Single-residue changes in an antibody Fv designed against a ribosome hibernation promoting factor

The target was a ribosome hibernation promoting factor from the PVC group of bacteria, or possibly one domain of it. Proteins of this family help hold ribosomes in an inactive state.

Target sequence: MQVSITGRHLNVTDNVKAHVEEKLERCLGVFPRIETIRVILDQEARENVSEVIIQASNHIRVTAKERSENLYDAIDRSIEHAERQMRKERDKVQDHHK

The site was a largely helical surface carrying many charged side chains, bordered by strand and loop residues. The binder was an antibody Fv, with its heavy and light chains each numbered sequentially.

Starting design: VH: QVQLQESGPGLVKPSETLSLTCTVSGGFLFKSRILWGWIRQPPGKGLEWIGSISHSGRTYYNPSLKSRVTISVDTSKNQFSLKMNSMTAADTAVYYCARGFQFNLPSPGIVGNASLNYWGQGTLVTVSS VL: QSALTQPPSVSGAPGQRVAISCTGSSANIGAGNVVHWYQQLPRTAPKLLIYGNQFRWSGVPDRFSGSQSGTSASLVITGLQPEDEADYFCQSLDNSLNAWVFGTGTKVTVL

Backbone model:
Amino acid sequence: MQVSITGRHLNVTDNVKAHVEEKLERCLGVFPRIETIRVILDQEARENVSEVIIQASNHIRVTAKERSENLYDAIDRSIEHAERQMRKERDKVQDHHK
Amino acid sequence: QVQLQESGPGLVKPSETLSLTCTVSGGFLFKSRILWGWIRQPPGKGLEWIGSISHSGRTYYNPSLKSRVTISVDTSKNQFSLKMNSMTAADTAVYYCARGFQFNLPSPGIVGNASLNYWGQGTLVTVSS
Amino acid sequence: QSALTQPPSVSGAPGQRVAISCTGSSANIGAGNVVHWYQQLPRTAPKLLIYGNQFRWSGVPDRFSGSQSGTSASLVITGLQPEDEADYFCQSLDNSLNAWVFGTGTKVTVL
């Protein structure tokens, strides 16, 4: 599995990267079929944006994007949103393959 | 949910070797950030780091204990172990295993900065004749 | 003497604000090494409270906050609750020792 964290118009410090990775592990580490996770962080004026893009096996692709004046709030909400979408996709697969 | 459980004897005679095992359940995503740690706490006292081992088997020891301590990992059994030689009454403590998540990846010979985000319940080890 | 020093105790009434200092040196906190905080309730294992100076661990109420400046760190509890009565420890990396070091510990008493 590959994970990338990139910043647009902001410097992704070691503390931000560690927080993102800790949150990804807690929220998404339970999904064994994930192949890639991309986290794109952006800052314009007083708005921070966090976008999470997940690709998993069986052609599953999930995206979540959140905005906040607080960067860590945007990060947390985007990862939690992506987690909810991943559960939804897992439930669809279980419903069709039993 | 990551869970850790210590196992081993609660009583050790002076000069003998303490042997503890920590069994880990639950998954993890970022193997390179994981350190498995042993921490002890004498009754009524503070916390002391004993040592850590990476998922790949690289060890890091508290310099004050290094001569007496060996930590090992068996990833096939999801276990890591502590051996501490030459136990004395001063080594009486609650022994904890814990999972560390690194903020600074370690270099060869240099332990990284990590938070201990999951702990076992601890086991009291008494050193007495 | 521990590499990280904390006051032995602090106290406050329910609803009040308490602050716990963690004083280090240029070898640890002053070297830019982040600080983590643990809560230890009586007769239980420590649990992670704050990591990376300021990030709350899962399930930690927002009345807990952490900060770092210079060679020191601080844990602040606002709106103090009876269940906050516990021992609190800071932790960081000490570069000169090449070791994880814990603070001396602070007992928080709720009056």
């Amino acid at each position: 599995m590959q994970v990338s964290i990139t910043g647009r118009h902001l410097n992704v410090t070691d503390n931000v990267k560690a927080h993102v990775e800790e949150k990804l592990e807690r929220c998404l580490g339970v999904f064994p079929r994930i192949e890639t996770i991309r986290v794109i962080l952006d800052q314009e004026a007083r708005e921070n944006v966090s976008e999470v893009i997940i690709q998993a096996s069986n052609h599953i692709r999930v995206t979540a994007k959140e905005r906040s004046e607080n960067l860590y709030d945007a990060i947390d909400r985007s990862i939690e949103h992506a987690e909810r979408q991943m559960r939804k996709e897992r439930d669809k697969v279980q419903d069709h393959h039993k | 949910q990551v869970q850790l459980q210590e196992s081993g004897p609660g009583l050790v005679k002076p000069s003998e070797t303490l042997s503890l095992t920590c069994t880990v359940s639950g998954g993890f995503l970022f193997k390179s950030r994981i350190l498995w740690g042993w921490i002890r706490q004498p009754p009524g006292k503070g916390l002391e780091w004993i040592g850590s081992i990476s998922h790949s088997g690289r060890t890091y020891y508290n310099p004050s204990l290094k001569s007496r301590v060996t930590i090992s990992v068996d990833t096939s059994k999801n276990q890591f172990s502590l051996k501490m030689n030459s136990m004395t009454a001063a080594d009486t403590a609650v022994y904890y295993c814990a999972r560390g998540f690194q903020f600074n990846l370690p270099s060869p010979g240099i332990v990284g900065n990590a938070s201990l985000n999951y702990w076992g319940q601890g086991t009291l080890v008494t050193v007495s004749s | 003497q521990s590499a990280l020093t904390q006051p032995p105790s602090v106290s406050g009434a329910p609803g009040q604000r308490v602050a716990i200092s963690c004083t280090g040196s240029s070898a640890n906190i002053g070297a830019g090494n982040v600080v983590h905080w643990y809560q230890q309730l009586p007769r239980t294992a420590p649990k992670l409270l704050i990591y990376g100076n300021q990030f709350r661990w899962s399930g930690v109420p927002d009345r807990f906050s952490g900060s770092q400046s210079g060679t020191s760190a601080s844990l602040v509890i606002t709106g103090l609750q009876p269940e906050d009565e516990a021992d609190y420890f800071c932790q960081s990396l000490d570069n000169s020792l090449n070791a994880w070091v814990f603070g001396t510990g602070t007992k928080v008493t709720v009056l």

All structures and binding outcomes described here were computed, and none was tested by experiment. Each trial made one change to the incumbent, the best design up to that point.

In trial 1, grafting heavy F30->P onto the starting design loosened its predicted grip on the target. Neither version could be placed reliably on the target, so no particular contact explained the result. Proline removes an aromatic ring and restricts the backbone, and either effect may have harmed CDR-H1. The starting design remained the incumbent.

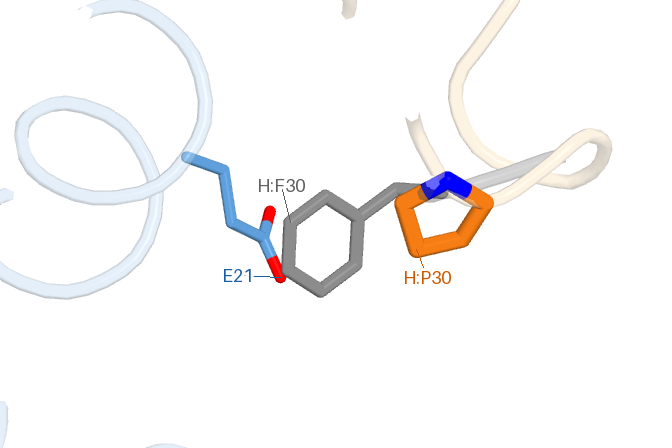
Heavy F30->P near target E21, with the old binder laid onto the new pose; the old side chain is gray, the new one orange and target residues blue. These views use one predicted model apiece and draw its polar contacts as dashes; the description keeps to bonds found in a majority of the models.

In trial 2, once heavy L29->K was made, the predicted interaction was undermined. This CDR-H1 change replaced a hydrophobic side chain with a long, charged one. The binding position was again uncertain both before and after, leaving the cause open, and leucine was kept.

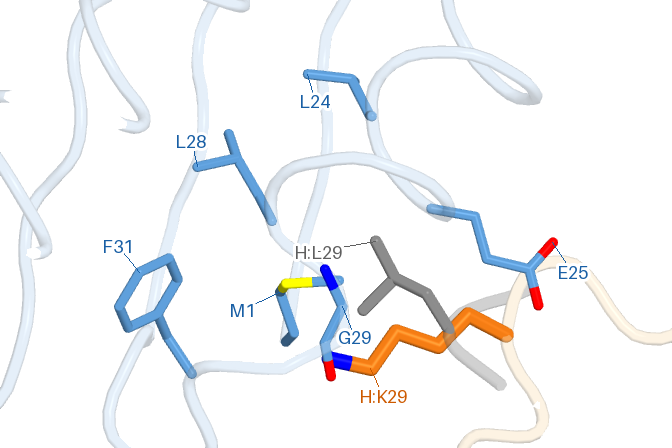
Heavy L29->K with target M1, L24, E25, L28, G29 and F31.

In trial 3, benchmarked against the incumbent, the light S58->G variant ranked higher for predicted binding. The Fv now took up a well-defined position, with light G58 in CDR-L2 just grazing target R26. So faint a contact was unlikely to account for the gain. Glycine may instead have given the loop room or backbone freedom to settle beside the helix. This variant became the incumbent.

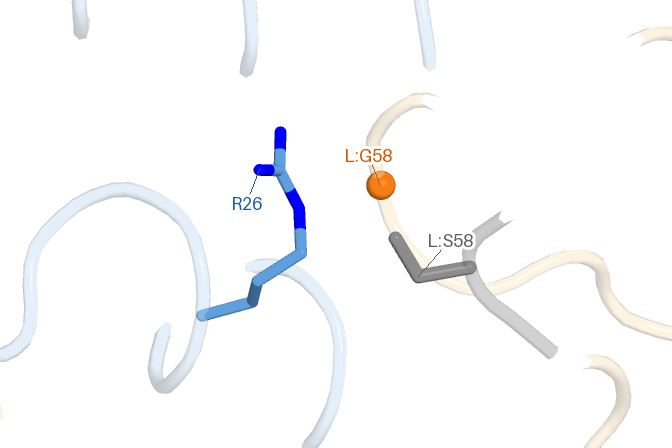
Light S58->G with target R26.

In trial 4, introducing heavy V111->P greatly improved the modelled grip. Neither valine nor proline at this CDR-H3 position made lasting contact with the target, but elsewhere the framework residue light Y51 came to rest against target H19. The benefit was presumably indirect, with proline perhaps holding the long loop in a shape that seated the Fv better. The change was carried forward alongside light G58.

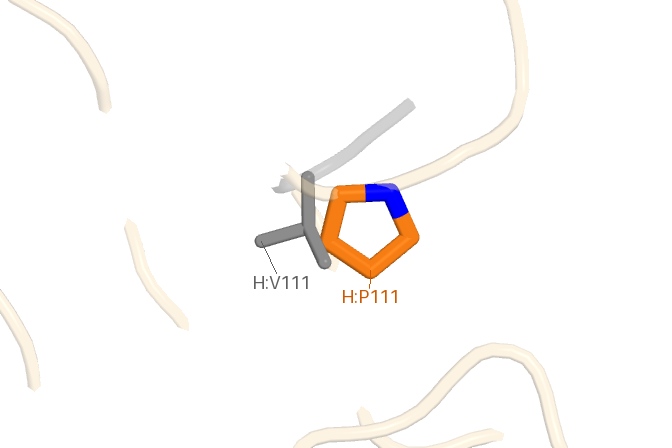
Heavy V111->P, with the old binder laid onto the new pose and no target residue near enough to draw.

In trial 5, with heavy S115->W in place, the predicted interaction weakened. The CDR-H3 serine had formed a hydrogen bond with target E22, and tryptophan both bonded to that glutamate and lay against it. The added contact did not explain the decline, although a bulky ring may have been awkward to fit where a small hydroxyl had sufficed. Serine was retained.

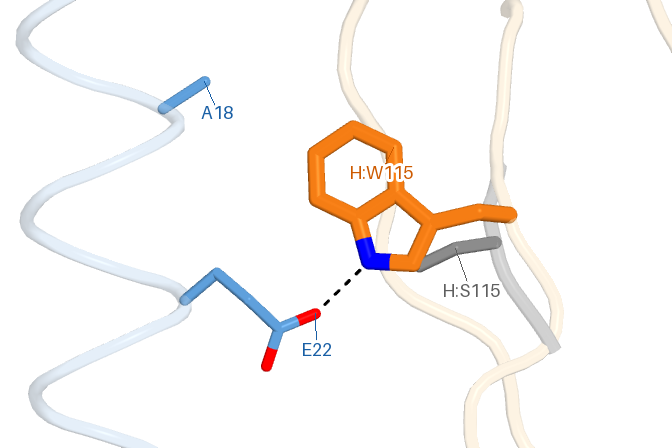
Heavy S115->W with target A18 and E22.

In trial 6, the heavy N104->T variant ranked above the incumbent for predicted binding. Asparagine had only brushed target N15, and threonine made no persistent contact at all. The gain therefore had no evident source at the interface, though a branched side chain may have better suited the local shape of CDR-H3. Heavy T104 joined light G58 and heavy P111 in the incumbent.

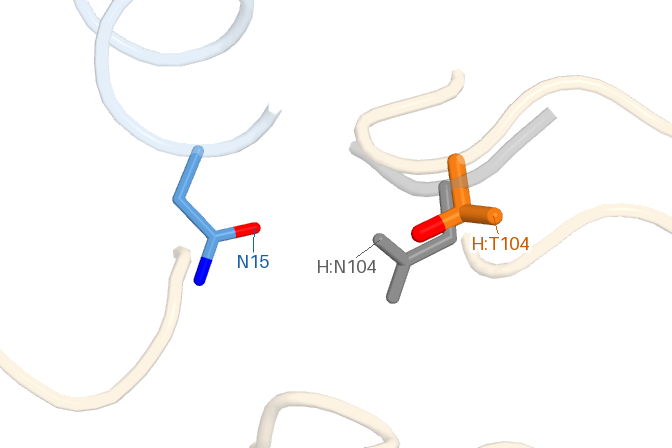
Heavy N104->T with target N15.

In trial 7, grafting heavy N113->S onto the incumbent loosened its modelled hold. Neither side chain engaged the target steadily, yet heavy F103 lost its contact with target N15 while heavy L29 gained one with target L24. This suggested that the asparagine helped shape CDR-H3 and so influenced how the whole Fv sat. The change was discarded.

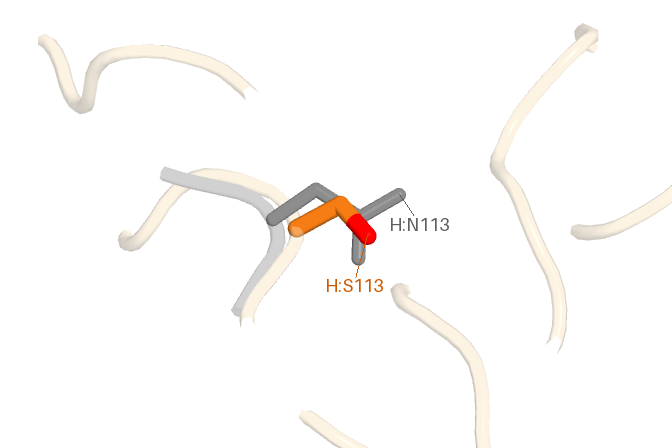
Heavy N113->S, with no target residue near enough to draw.

In trial 8, once heavy F28->R was made, the predicted interaction was severely undermined. The CDR-H1 phenylalanine had made only glancing contact with target E25, but with arginine the Fv no longer had a dependable placement. A positive charge near a glutamate might have seemed attractive, but the ring may have been needed to support the conformation of its own loop. Phenylalanine was kept.

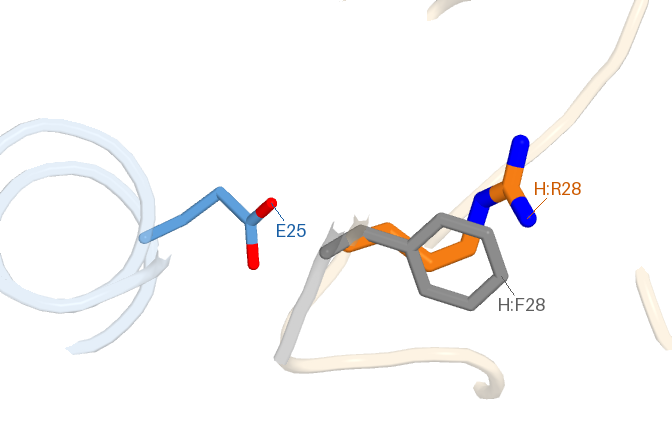
Heavy F28->R with target E25.

In trial 9, the heavy Q102->A variant ranked about level with the incumbent for predicted binding. Neither residue at this CDR-H3 position held a contact with the target. Elsewhere, heavy R33 gained packing against target E21 and heavy N117 lost its hydrogen bond to target E22, shifts that may have offset each other. The glutamine seemed dispensable, but its removal offered no advantage and the incumbent stood.

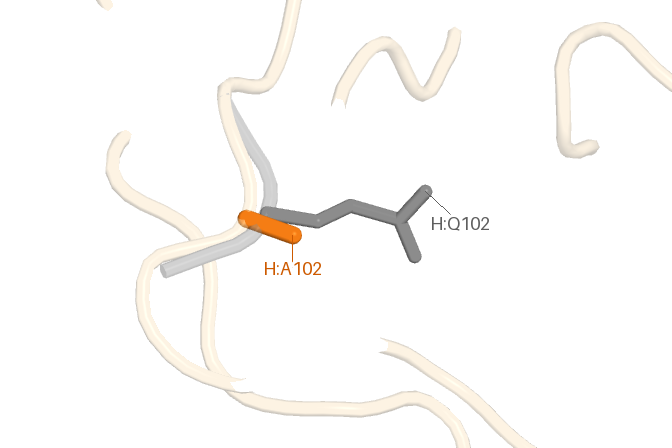
Heavy Q102->A, with no target residue near enough to draw.

In trial 10, introducing light F55->H left the predicted grip essentially unchanged. The CDR-L2 phenylalanine had rested against target H19 and Y72. Histidine preserved both contacts and added a hydrogen bond to H19. Its flat ring apparently stood in for the phenyl group, while the new bond brought no net benefit. The incumbent kept light F55.

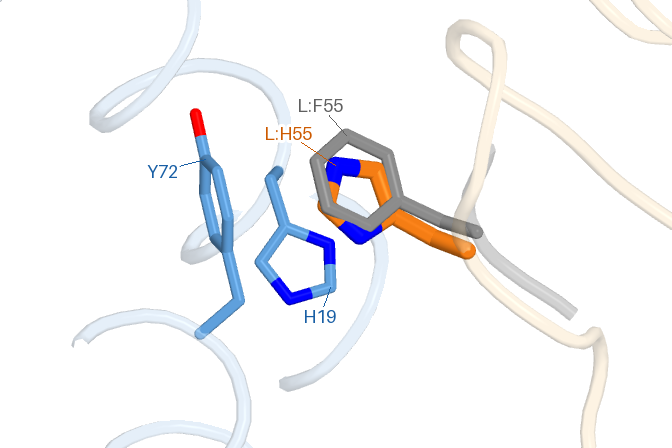
Light F55->H with target H19 and Y72.

In trial 11, with light F55->Q in place, the predicted interaction was much weaker. Glutamine still lay against target H19 but lost Y72. The effect spread to CDR-H3, where heavy F103 parted from target N15 and A18, and heavy S115 lost its hydrogen bond to target E22. Since histidine had been tolerated, the likely problem was the missing ring rather than polarity itself. The change was not adopted.

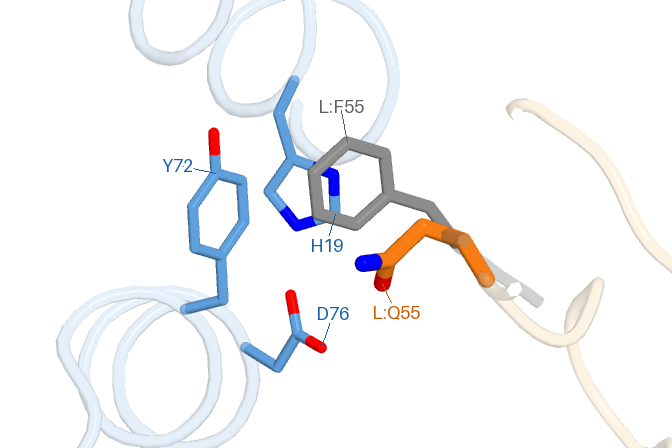
Light F55->Q with target H19, Y72 and D76.

In trial 12, the heavy G27->R variant ranked far below the incumbent for predicted binding. The CDR-H1 glycine had lightly touched target E25 and G29, whereas arginine lay against target P32. Light W57 gained contact with target E22, and heavy N117 lost its hydrogen bond to that residue. A large side chain may have been unable to occupy the glycine's place without bending the loop or displacing the Fv. Glycine was retained.

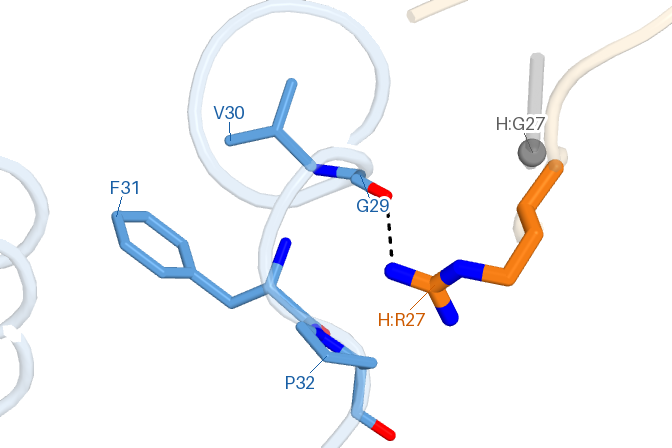
Heavy G27->R with target G29, V30, F31 and P32.

In trial 13, grafting heavy L29->K onto the incumbent, which now carried three changes, sharply loosened its predicted grip. Leucine had nestled against target M1, E25, L28 and G29, with a hydrogen bond from its backbone to E25. With lysine, no reliable binding position was found. A charged amine was probably a poor match for this largely nonpolar patch, despite the nearby glutamate. The result agreed in direction with trial 2, and leucine stayed.

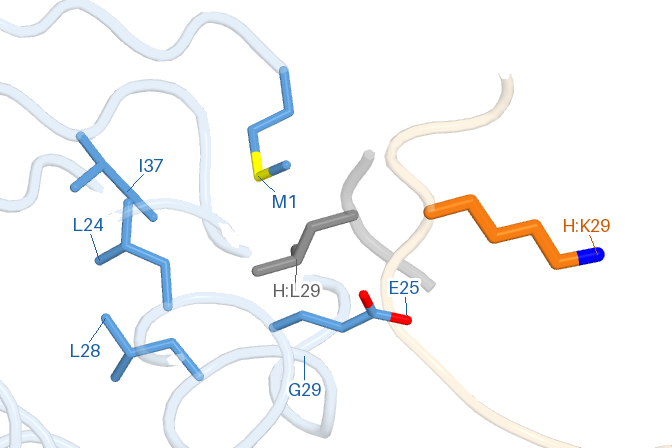
Heavy L29->K with target M1, L24, E25, L28, G29 and I37.

In trial 14, once light G58->S restored the starting residue, the predicted interaction was greatly undermined. Where glycine had only skimmed target R26, serine pressed against it and formed a hydrogen bond. Around target E22, light Y51 gained a hydrogen bond and light W57 a packing contact, but heavy S115 and N117 both lost their hydrogen bonds. Serine may thus have shifted the Fv toward light-chain contacts at the expense of CDR-H3. As in trial 3, glycine was favored, and it was kept.

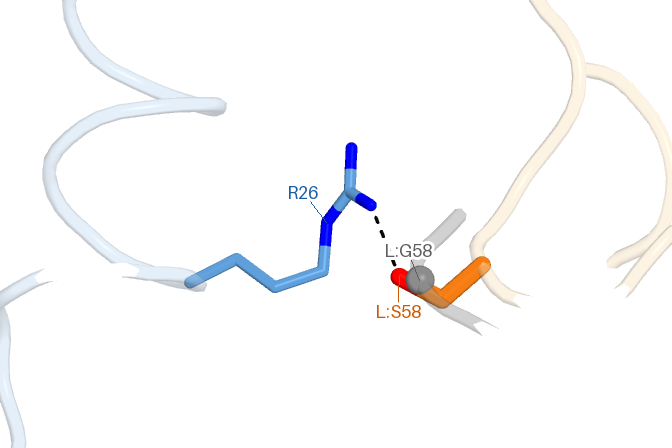
Light G58->S with target R26.

In trial 15, the heavy F101->M variant ranked far lower than the incumbent for predicted binding. The CDR-H3 phenylalanine had lain across target E21, E22 and E25, and with methionine the placement of the Fv became uncertain. A broad, rigid ring probably covered the nonpolar stems of these glutamates in a way that a flexible chain could not. The change was discarded.

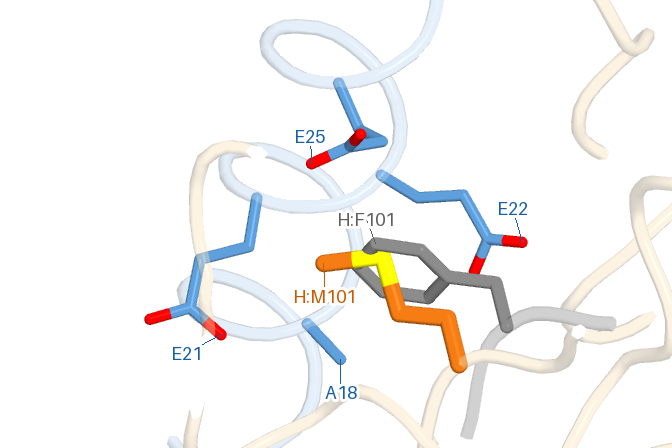
Heavy F101->M with target A18, E21, E22 and E25.

The best design overall was the incumbent established in trial 6, carrying light S58->G + heavy V111->P + heavy N104->T. It ranked far above the starting design for predicted binding, and its interface was modelled with confidence.

Final design: VH: QVQLQESGPGLVKPSETLSLTCTVSGGFLFKSRILWGWIRQPPGKGLEWIGSISHSGRTYYNPSLKSRVTISVDTSKNQFSLKMNSMTAADTAVYYCARGFQFTLPSPGIPGNASLNYWGQGTLVTVSS VL: QSALTQPPSVSGAPGQRVAISCTGSSANIGAGNVVHWYQQLPRTAPKLLIYGNQFRWGGVPDRFSGSQSGTSASLVITGLQPEDEADYFCQSLDNSLNAWVFGTGTKVTVL

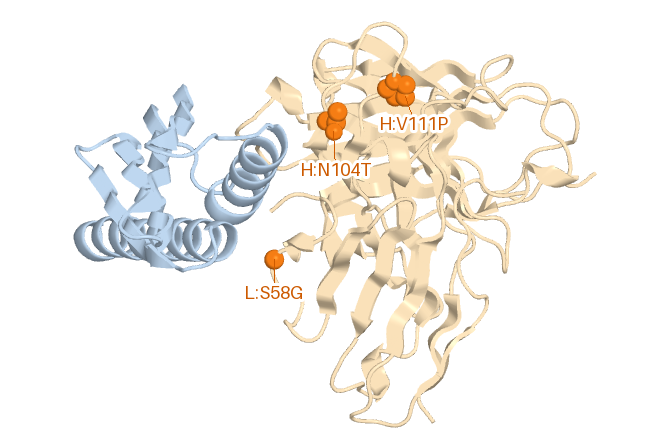
The final complex, with the target in pale blue, the binder in pale orange and side chains that differ from the start as orange spheres.

Taken together, the predictions favored hydrophobic and aromatic side chains laid along the target helix, with polar partners for its glutamates. In CDR-H1, heavy L29 covered the patch around target M1 and L28, heavy F30 met target V3, E21, L24 and E25, and both backbones bonded to E25. In CDR-H3, heavy F101 spanned target E21, E22 and E25, while heavy F103 rested on target N15 and A18. Heavy R33 and R99 formed salt bridges with target E21 and E25, respectively, and heavy S115 and N117 formed hydrogen bonds with target E22. Light Y51 engaged target H19 and E22, light W57 lay against target R26, and light position 55 favored a ring, phenylalanine or histidine, against target H19 and Y72. Several of these residues were never varied, so their roles were inferred from the modelled structure alone.

The predictions also favored residues that made little or no contact and probably shaped the loops: glycine at light 58 and heavy 27, phenylalanine at heavy 28, threonine at heavy 104, proline at heavy 111 and asparagine at heavy 113. They disfavored positive charges at heavy 27 to 29, proline at heavy 30, tryptophan at heavy 115, and flexible replacements for the rings at heavy 101 and light 55. An extra local contact was not in itself a sign of better predicted binding, particularly when it came at the cost of the CDR-H3 hydrogen bonds to target E22.